The target is a BEN domain-containing protein from Dreissena polymorpha.

Target sequence: MAIAQAMCRLFTFHQLVTCSMKGATTTTGSPRPSLPAAERNAIIDVIAKTVDKPLVDVEEKMRGCLRHLRLMNN

Starting minibinder sequence: SERDAHFEILARILEAAARGETSLSEATAVRILRELRRGRREKGSRFSPRALRLLSRAERAAERWLARRRRARQ

Here is the predicted structure of the unmutated complex.
Amino acid sequence: MAIAQAMCRLFTFHQLVTCSMKGATTTTGSPRPSLPAAERNAIIDVIAKTVDKPLVDVEEKMRGCLRHLRLMNN
Amino acid sequence: SERDAHFEILARILEAAARGETSLSEATAVRILRELRRGRREKGSRFSPRALRLLSRAERAAERWLARRRRARQ
């Protein structure tokens, strides 16, 4: 899971389990901060160019990684 | 190998930042640069020649970029 491993090098564990891609509200209504934009956008841009996929598809893959990490942390 | 694919992503991120194609904090760039150097030292024989060229190129580009930014602040 090269994307997930790269995210683990760009962000701290606390950021990965507490943050969202763009800052969202949790299902309980609590605020969820966004991942730091510079690092987030760098991964999205690089991967999209490398695999020739739309940015939204890369963002969805990264959201899936974050959801998975949060579930494993519970 | 798949275990090491994240190094190539990180190297491409550093190169893109050095070319001005994406933004990246200097603190994150320094962390990635250290990670690439360590990976080459510890796993260098496991990388393909193409991967080693990419990592080396990214390290040089990042070093030049960080040096330029330090000079611009003086």
């Amino acid at each position: 899971m090269a994307i997930a491993q790269a995210m683990c090098r760009l962000f701290t564990f606390h950021q990965l389990v507490t943050c969202s891609m763009k800052g969202a509200t949790t299902t309980t209504g609590s605020p969820r901060p966004s991942l730091p934009a510079a690092e987030r956008n760098a991964i999205i841009d690089v991967i999209a160019k490398t695999v020739d996929k739309p940015l939204v598809d890369v963002e969805e893959k990264m959201r899936g990684c974050l959801r998975h990490l949060r579930l494993m942390n519970n | 190998s798949e275990r090491d694919a994240h190094f190539e992503i990180l190297a491409r991120i550093l190169e893109a930042a050095a070319r001005g194609e994406t933004s990246l904090s200097e603190a994150t760039a320094v962390r990635i640069l250290r990670e690439l150097r360590r990976g080459r030292r510890e796993k260098g024989s496991r990388f393909s020649p193409r991967a080693l060229r990419l990592l080396s190129r990214a390290e040089r580009a990042a070093e030049r970029w960080l040096a330029r930014r330090r000079r611009a602040r003086q």

The structures and binding effects described here, however plausible, are computed rather than measured.

## Variant 1

Q: In which direction does H6E/G39D push the starting binder's predicted binding?

A: Upward. In the binder's first helix, His6 hydrogen-bonds to target Gln5 and rests against Gln5 and Ala6. Glu6 still touches Gln5 but trades the other contacts for a salt bridge to target Arg9. In the second helix, Asp39 also bridges to Arg9, where Gly39 has no lasting contact. Surrounding this positive charge with acids probably explains the gain, though neither swap is tested alone. This variant becomes the template, the best design so far, on which further swaps are made.

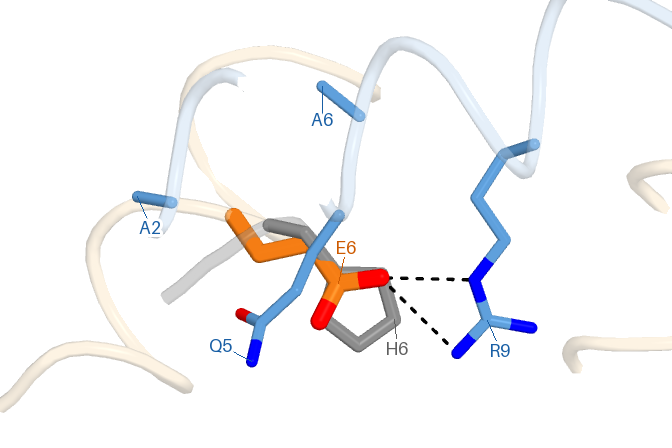
H6E beside target Ala2, Gln5, Ala6 and Arg9, with the old side chain gray, the new one orange and target residues blue. These views use one predicted model apiece and draw its polar contacts as dashes; only those that persist from model to model count as bonds in the text.

## Variant 2

Q: Would you expect E8Q/S23F to loosen the binder's hold on the target?

A: No, the predicted hold is about the same. Gln8, in the first helix, lies against target Thr50 as Glu8 does, so that contact seems not to need a charge. In the binder's loop, Phe23 settles against target Ala38 and Glu39, which Ser23 only grazes, while binder Ile32 loses touch with target Leu10. Neither swap is kept.

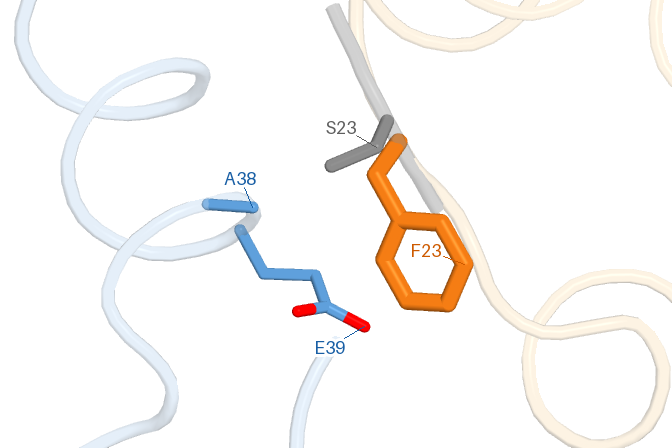
S23F beside target Ala38 and Glu39.

## Variant 3

Q: Say whether I13L/E35D raises predicted binding.

A: It doesn't; computed binding is essentially flat. In the first helix, Leu13 keeps Ile13's contacts with target Leu10, Ala42 and Val46 but misses Ile43. In the second, the shorter Asp35 hardly reaches target Arg9, forfeiting Glu35's salt bridge, and binder Arg31 loses its hydrogen bond to the Arg9 backbone. The binder's Glu6 and Asp39 may make that bridge dispensable. The template stays as it is.

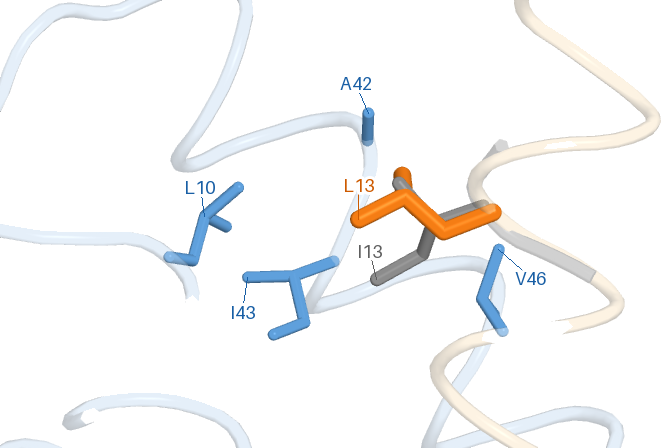
I13L among target Leu10, Ala42, Ile43 and Val46.

## Variant 4

Q: Is E2D/I13L/L14M predicted to improve on the template for binding the target?

A: Yes, it is a predicted improvement. All three swaps lie in the first helix. Asp2 touches target Met1 as Glu2 does, Leu13 again keeps target Leu10, Ala42 and Val46 without Ile43, and neither Leu14 nor Met14 makes lasting contact. Binder Ile9 picks up target Ile43, while binder Arg12 and Ile32 leave target Val46 and Leu10, respectively. These contacts do not clearly explain the gain. The three swaps enter the template together.

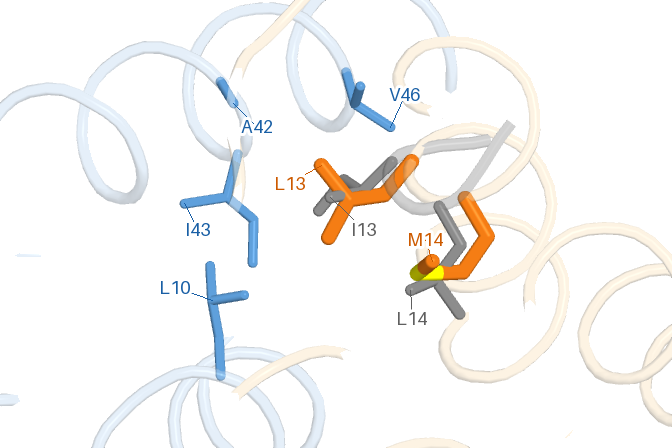
I13L and L14M with target Leu10, Ala42, Ile43 and Val46.

## Variant 5

Q: State whether A72R is favourable or unfavourable for predicted binding.

A: Neither; it looks neutral in the prediction. Position 72 lies in the binder's third helix, and neither alanine nor arginine there engages the target, so the added charge presumably finds no partner across the interface. The template keeps Ala72.

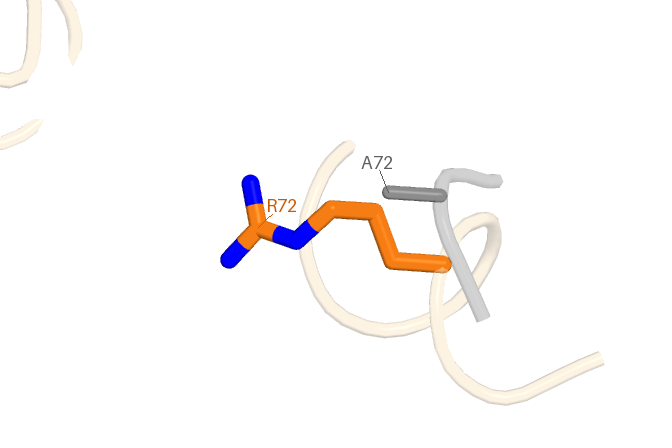
A72R, with no target residue near enough to draw.

## Variant 6

Q: Is the R12T/L24H variant predicted to bind less well than the template?

A: Yes, its modelled binding is weaker. In the first helix, Arg12's contact with target Thr50 gives way to one between Thr12 and target Val46. In the loop, His24 lies against target Glu39 like Leu24 and adds a hydrogen bond to it. Binder Leu10 gains target Leu10 and binder Leu13 takes over target Ile43 from Ile9, but binder Ile32 leaves target Arg9. An extra hydrogen bond does not guarantee a better design, and the cost cannot be pinned on either swap. Both are dropped.

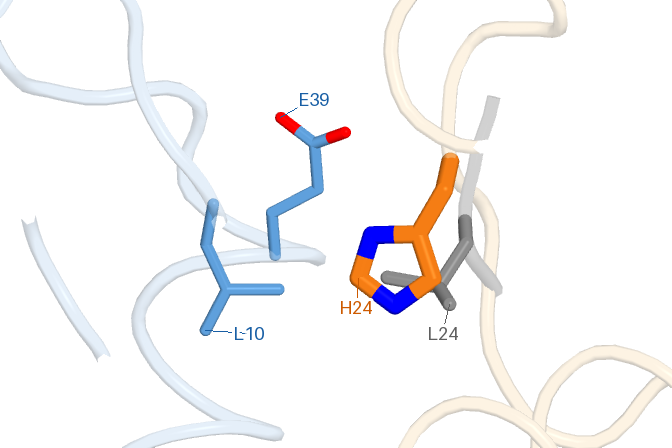
L24H with target Leu10 and Glu39.

## Variant 7

Q: In which direction does D2R/I9M push predicted binding?

A: Sharply downward. In the first helix, Ile9 nestles among target Ala6, Ile43, Ile47 and Thr50, whereas Met9 keeps only the last two. Arg2 retains Asp2's contact with target Met1 and adds Gln5. Among other shifts, binder Arg12 gains a hydrogen bond to target Thr50 as binder Glu8 leaves it. Flexible methionine may fill this largely nonpolar patch less well than branched isoleucine, though the charge reversal at position 2 could also matter. The template is unchanged.

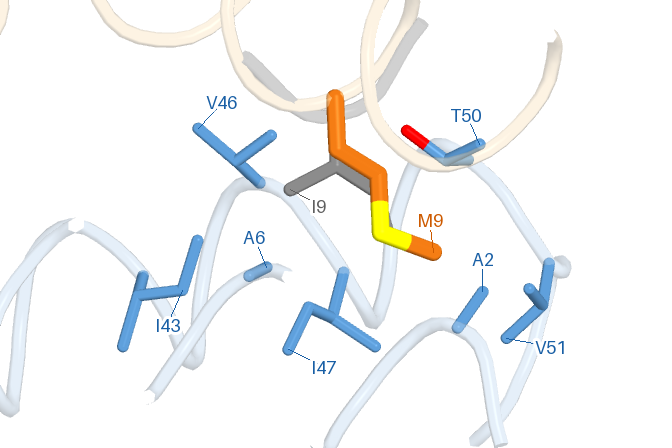
I9M among target residues including Ala6, Ile43, Ile47 and Thr50.

## Variant 8

Q: Would you expect E6A/R12F/L13I to loosen the binder's hold?

A: Yes, the modelled hold loosens. Along the first helix, Ala6 touches target Ala2 and Gln5 but cannot make Glu6's salt bridge to Arg9. Phe12 meets target Val46 where Arg12 meets Thr50, and Ile13 regains target Ile43 as binder Ile9 loses it. The missing bridge is a plausible cause, although this variant also undoes part of variant 4 and replaces Arg12, as variant 6 does. None of the swaps is kept.

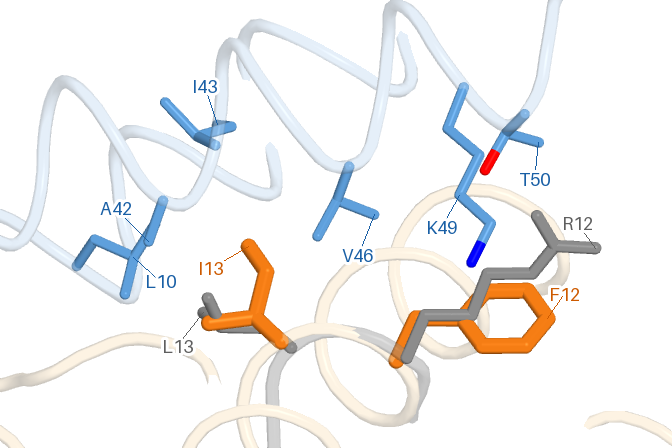
L13I and R12F with target Leu10, Ala42, Ile43, Val46, Lys49 and Thr50.

## Variant 9

Q: Say whether D2E/E8A/L10A raises predicted binding.

A: It doesn't; computed binding falls a long way. Glu2 extends Asp2's contact with target Met1 to Ala2 and hydrogen-bonds to the backbone of both. Further along the first helix, however, Ala8 scarcely reaches Glu8's partner, target Thr50, and Ala10 loses the leucine's contact with target Arg9. Binder Glu6 also loses its bridge to Arg9, and binder Ser25 its backbone hydrogen bond to target Glu39. Trimming two side chains may let the helix settle differently. The swaps are discarded.

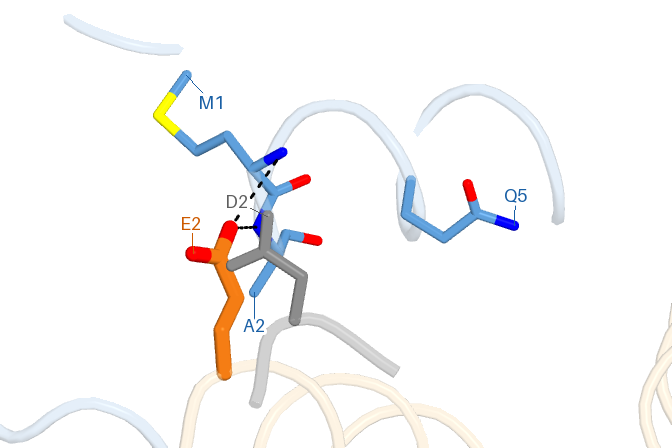
D2E beside target Met1, Ala2 and Gln5.

## Variant 10

Q: Is D2Y/L13G/I32M an improvement over the template in predicted binding?

A: No, it is predicted to be a large step backward. In the template, Asp2 touches target Met1, Leu13 covers target Leu10, Ala42 and Val46, and Ile32 leans on target Arg9. The variant cannot be placed reliably on the target, so its contacts are unknown. Glycine removes a hydrophobic side chain and tends to destabilize helices, making L13G a reasonable but unproven suspect. The template stands.

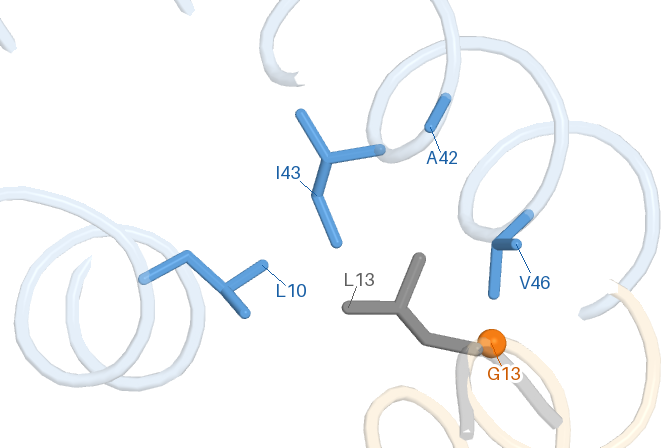
L13G with target Leu10, Ala42, Ile43 and Val46.

## Variant 11

Q: State whether E6Q/D39A is favourable or unfavourable for predicted binding.

A: Strongly unfavourable, by the prediction. Binder Glu6 and Asp39 each form a salt bridge with target Arg9. Neutral Gln6 still touches target Gln5 and hydrogen-bonds to Arg9, but Ala39 makes no lasting contact. New contacts, including binder Phe7 against Arg9, do not compensate. Together with variant 1, this suggests that negative charge at one or both positions matters. The template keeps both acids.

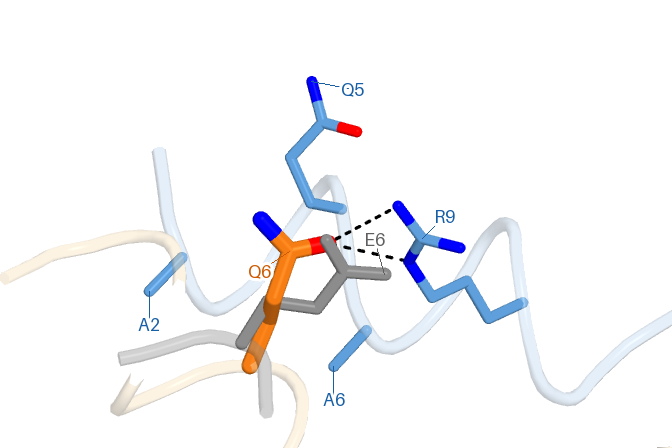
E6Q beside target Ala2, Gln5, Ala6 and Arg9.

## Variant 12

Q: Is the E6R/L10K/R31V variant expected to bind less well than the template?

A: Yes, its predicted binding is far weaker. All three template residues engage target Arg9: Glu6 by a salt bridge, Leu10 by lying against it, and Arg31 by hydrogen bonds to the backbone there and at target Leu10. No trustworthy arrangement emerges for the variant. Arg6 and Lys10 would probably repel the target's arginine, and the Val31 side chain cannot form hydrogen bonds. Nothing is carried forward.

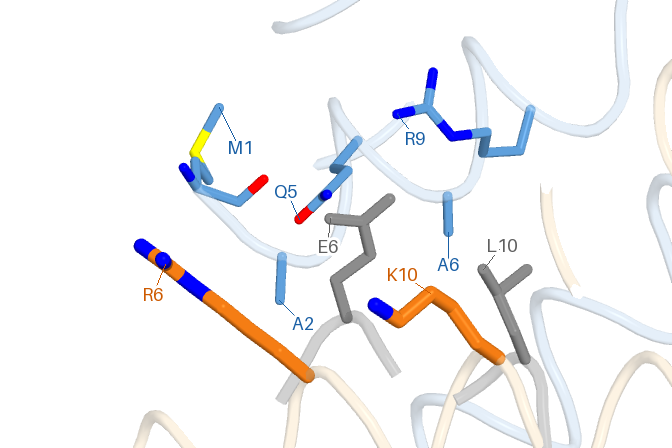
E6R and L10K with target Met1, Ala2, Gln5, Ala6 and Arg9.

## Variant 13

Q: In which direction does E6D/L13P/R31G push predicted binding?

A: Far downward. The swaps replace Glu6, which bridges to target Arg9, Leu13, which covers the nonpolar patch around target Val46, and Arg31, which bonds to the target's backbone. The modelled complex is too uncertain to show new contacts. Proline may distort the first helix, glycine may weaken the second, and aspartate has less reach than glutamate, but these effects cannot be separated. The template is retained.

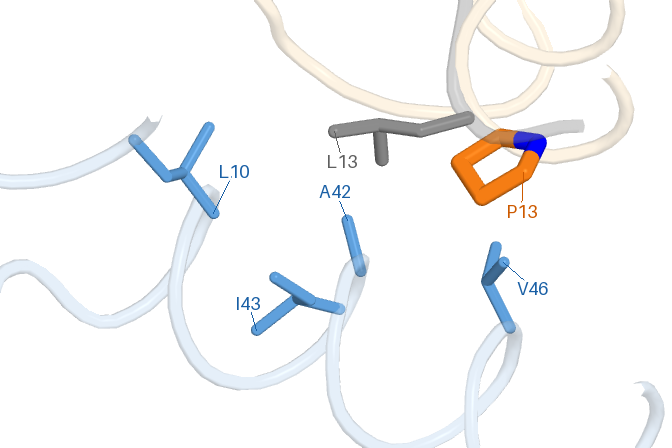
L13P, laid onto the template's pose, with target Leu10, Ala42, Ile43 and Val46.

## Variant 14

Q: Would you expect T22Q to loosen the binder's hold?

A: No, it tightens the predicted hold. In the loop, Thr22 rests on target Ala42. The longer Gln22 keeps that contact and reaches target Asp45 with a hydrogen bond, a likely source of the gain. Binder Thr28 and Ile32 also gain contacts with target Glu39 and Leu10, respectively, while binder Ile9 leaves target Ile43. Binder Arg31 releases the backbone of target Arg9 and Leu10 and bonds to that of Phe11. This lone swap earns the credit and joins the template.

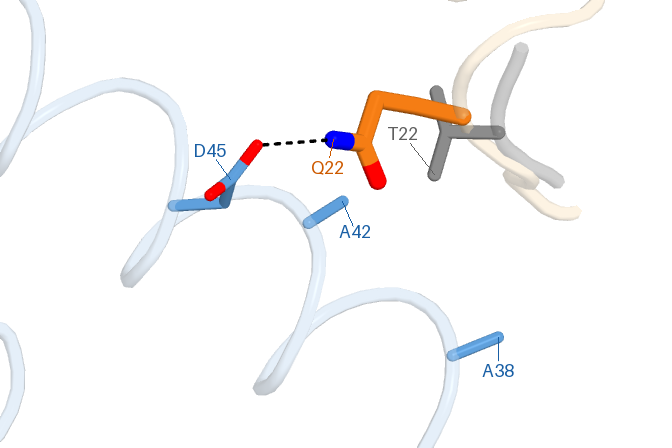
T22Q beside target Ala38, Ala42 and Asp45.

## Variant 15

Q: Say whether D2E/S23R/R31E raises predicted binding.

A: It doesn't; it lowers it. Glu2 sits against target Met1, which Asp2 now only brushes, and Arg23 stays as marginal to the interface as Ser23. In the second helix, Arg31 hydrogen-bonds to the backbone of target Cys8 and Phe11 and touches Thr12, all of which Glu31 loses. Glutamate cannot donate hydrogen bonds to backbone carbonyls as arginine can, which may explain the decline. The swaps are left behind.

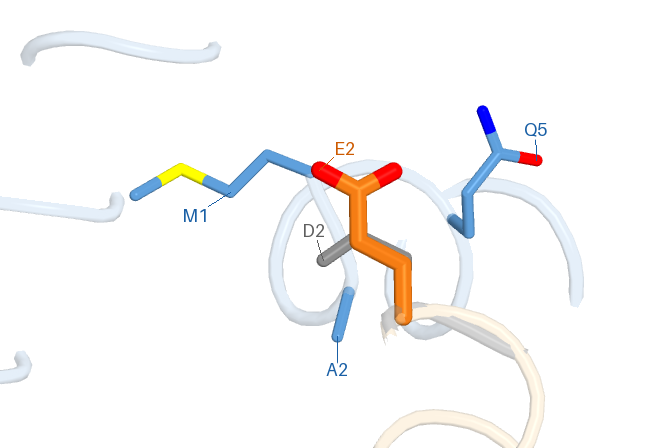
D2E with target Met1, Ala2 and Gln5.

## Variant 16

Q: Is E6V/L36W predicted to improve on the template's binding?

A: No, the prediction is a long step backward. Val6 touches target Ala2 and Gln5 but lacks Glu6's salt bridge to Arg9. In the second helix, Trp36 only skims target Arg9, as Leu36 does, and binder Thr28 no longer nestles against target Leu10 and Glu39. Losing the bridge again accompanies a poorer result, though tryptophan's bulk could also disturb the helix. Neither swap is adopted.

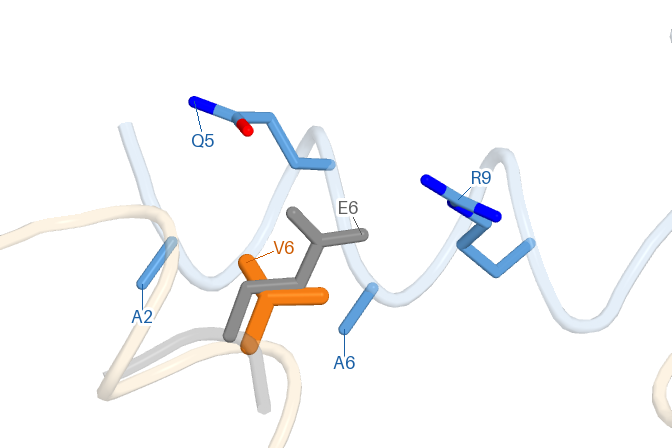
E6V beside target Ala2, Gln5, Ala6 and Arg9.

## Variant 17

Q: State whether L24R/E35Y is favourable or unfavourable for predicted binding.

A: Very unfavourable, as modelled. Arg24 might seem a natural partner for target Glu39, yet it hardly reaches the residue that Leu24 lies against. In the same loop, Gln22 loses its hydrogen bond to target Asp45, and Ser25 its backbone bond to target Glu39. Tyr35 touches target Arg9 without Glu35's salt bridge. Since variant 3 tolerates losing that bridge, a disturbed loop or tyrosine's bulk seems the likelier cause. The template does not change.

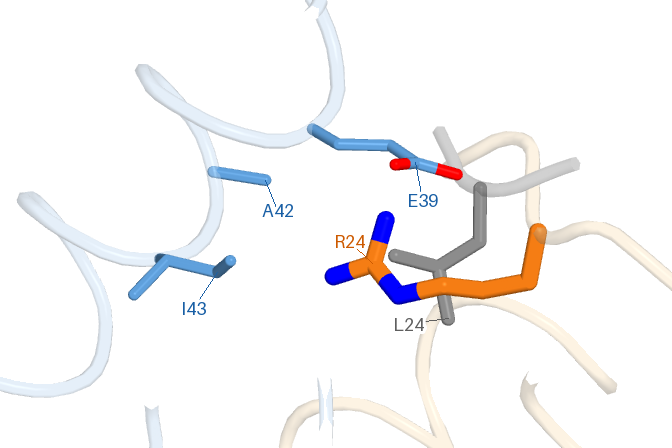
L24R with target Glu39, Ala42 and Ile43.

## Variant 18

Q: Is the S45P variant predicted to bind less well than the template?

A: No, about as well. Neither Ser45 nor Pro45, in the binder's second helix, has lasting contact with the target. Proline often disrupts helices, but any distortion here apparently spares the interface. The template keeps Ser45.

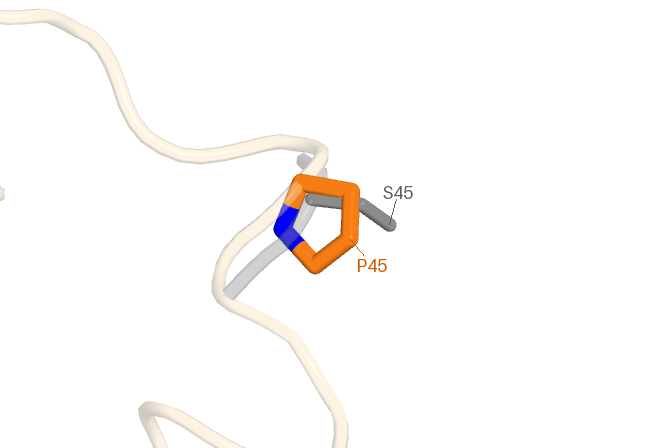
S45P, with no target residue close enough to show.

## Variant 19

Q: In which direction does A5L/S23H push predicted binding?

A: Upward. In the first helix, Ala5 only grazes target Ala2, whereas the larger Leu5 fits against both Ala2 and Val51. In the loop, His23 remains at the fringe of target Ala38, Glu39 and Ala42, like Ser23. The added hydrophobic contact is the more evident explanation, though neither swap is tested alone. Both are carried forward.

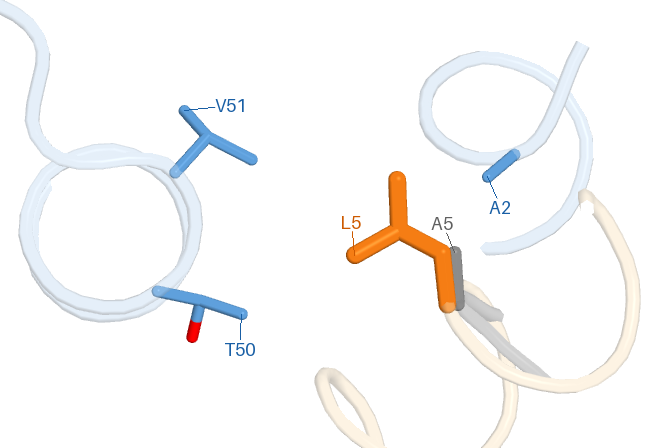
A5L beside target Ala2, Thr50 and Val51.

## What the target wants

Variant 19 is the best design overall. It carries E2D/A5L/H6E/I13L/L14M/T22Q/S23H/G39D, has a confidently modelled interface and is predicted to bind far better than the starting design.

Final sequence: SDRDLEFEILARLMEAAARGEQHLSEATAVRILRELRRDRREKGSRFSPRALRLLSRAERAAERWLARRRRARQ

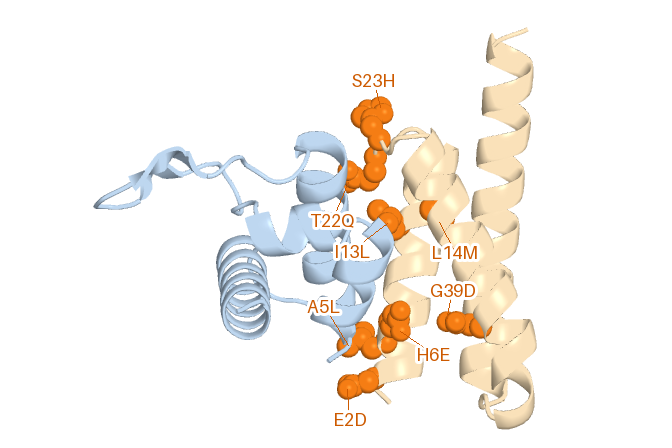
The final complex, with the target pale blue, the binder pale orange and side chains that differ from the start as orange spheres.

The predictions favour acids around target Arg9, supplied by binder Glu6, Glu35 and Asp39, with binder Leu10 and Ile32 lying against the same arginine. Every variant that replaces Glu6 fares worse, always alongside other swaps, whereas Glu35's bridge looks more dispensable.

They also favour aliphatic side chains along the first helix: Leu5 against target Ala2 and Val51, Ile9 against target Ile47, and Leu13 over target Leu10, Ala42 and Val46. In and beside the loop, they favour Gln22 hydrogen-bonding to target Asp45, with Leu24, Ser25 and Thr28 gathered around target Glu39. Binder Arg12 and Arg31 seem worth keeping, although Arg31's contacts vary and are not evident in the final interface.

The changes to avoid, all inferred from combined swaps, are removing acids or adding positive charge at binder positions 6 and 10 near target Arg9, shrinking binder Leu10, putting methionine at position 9 or glycine or proline at 13, and replacing Leu24 with histidine or arginine. The single swaps away from the interface, at binder positions 45 and 72, leave predicted binding about where it is.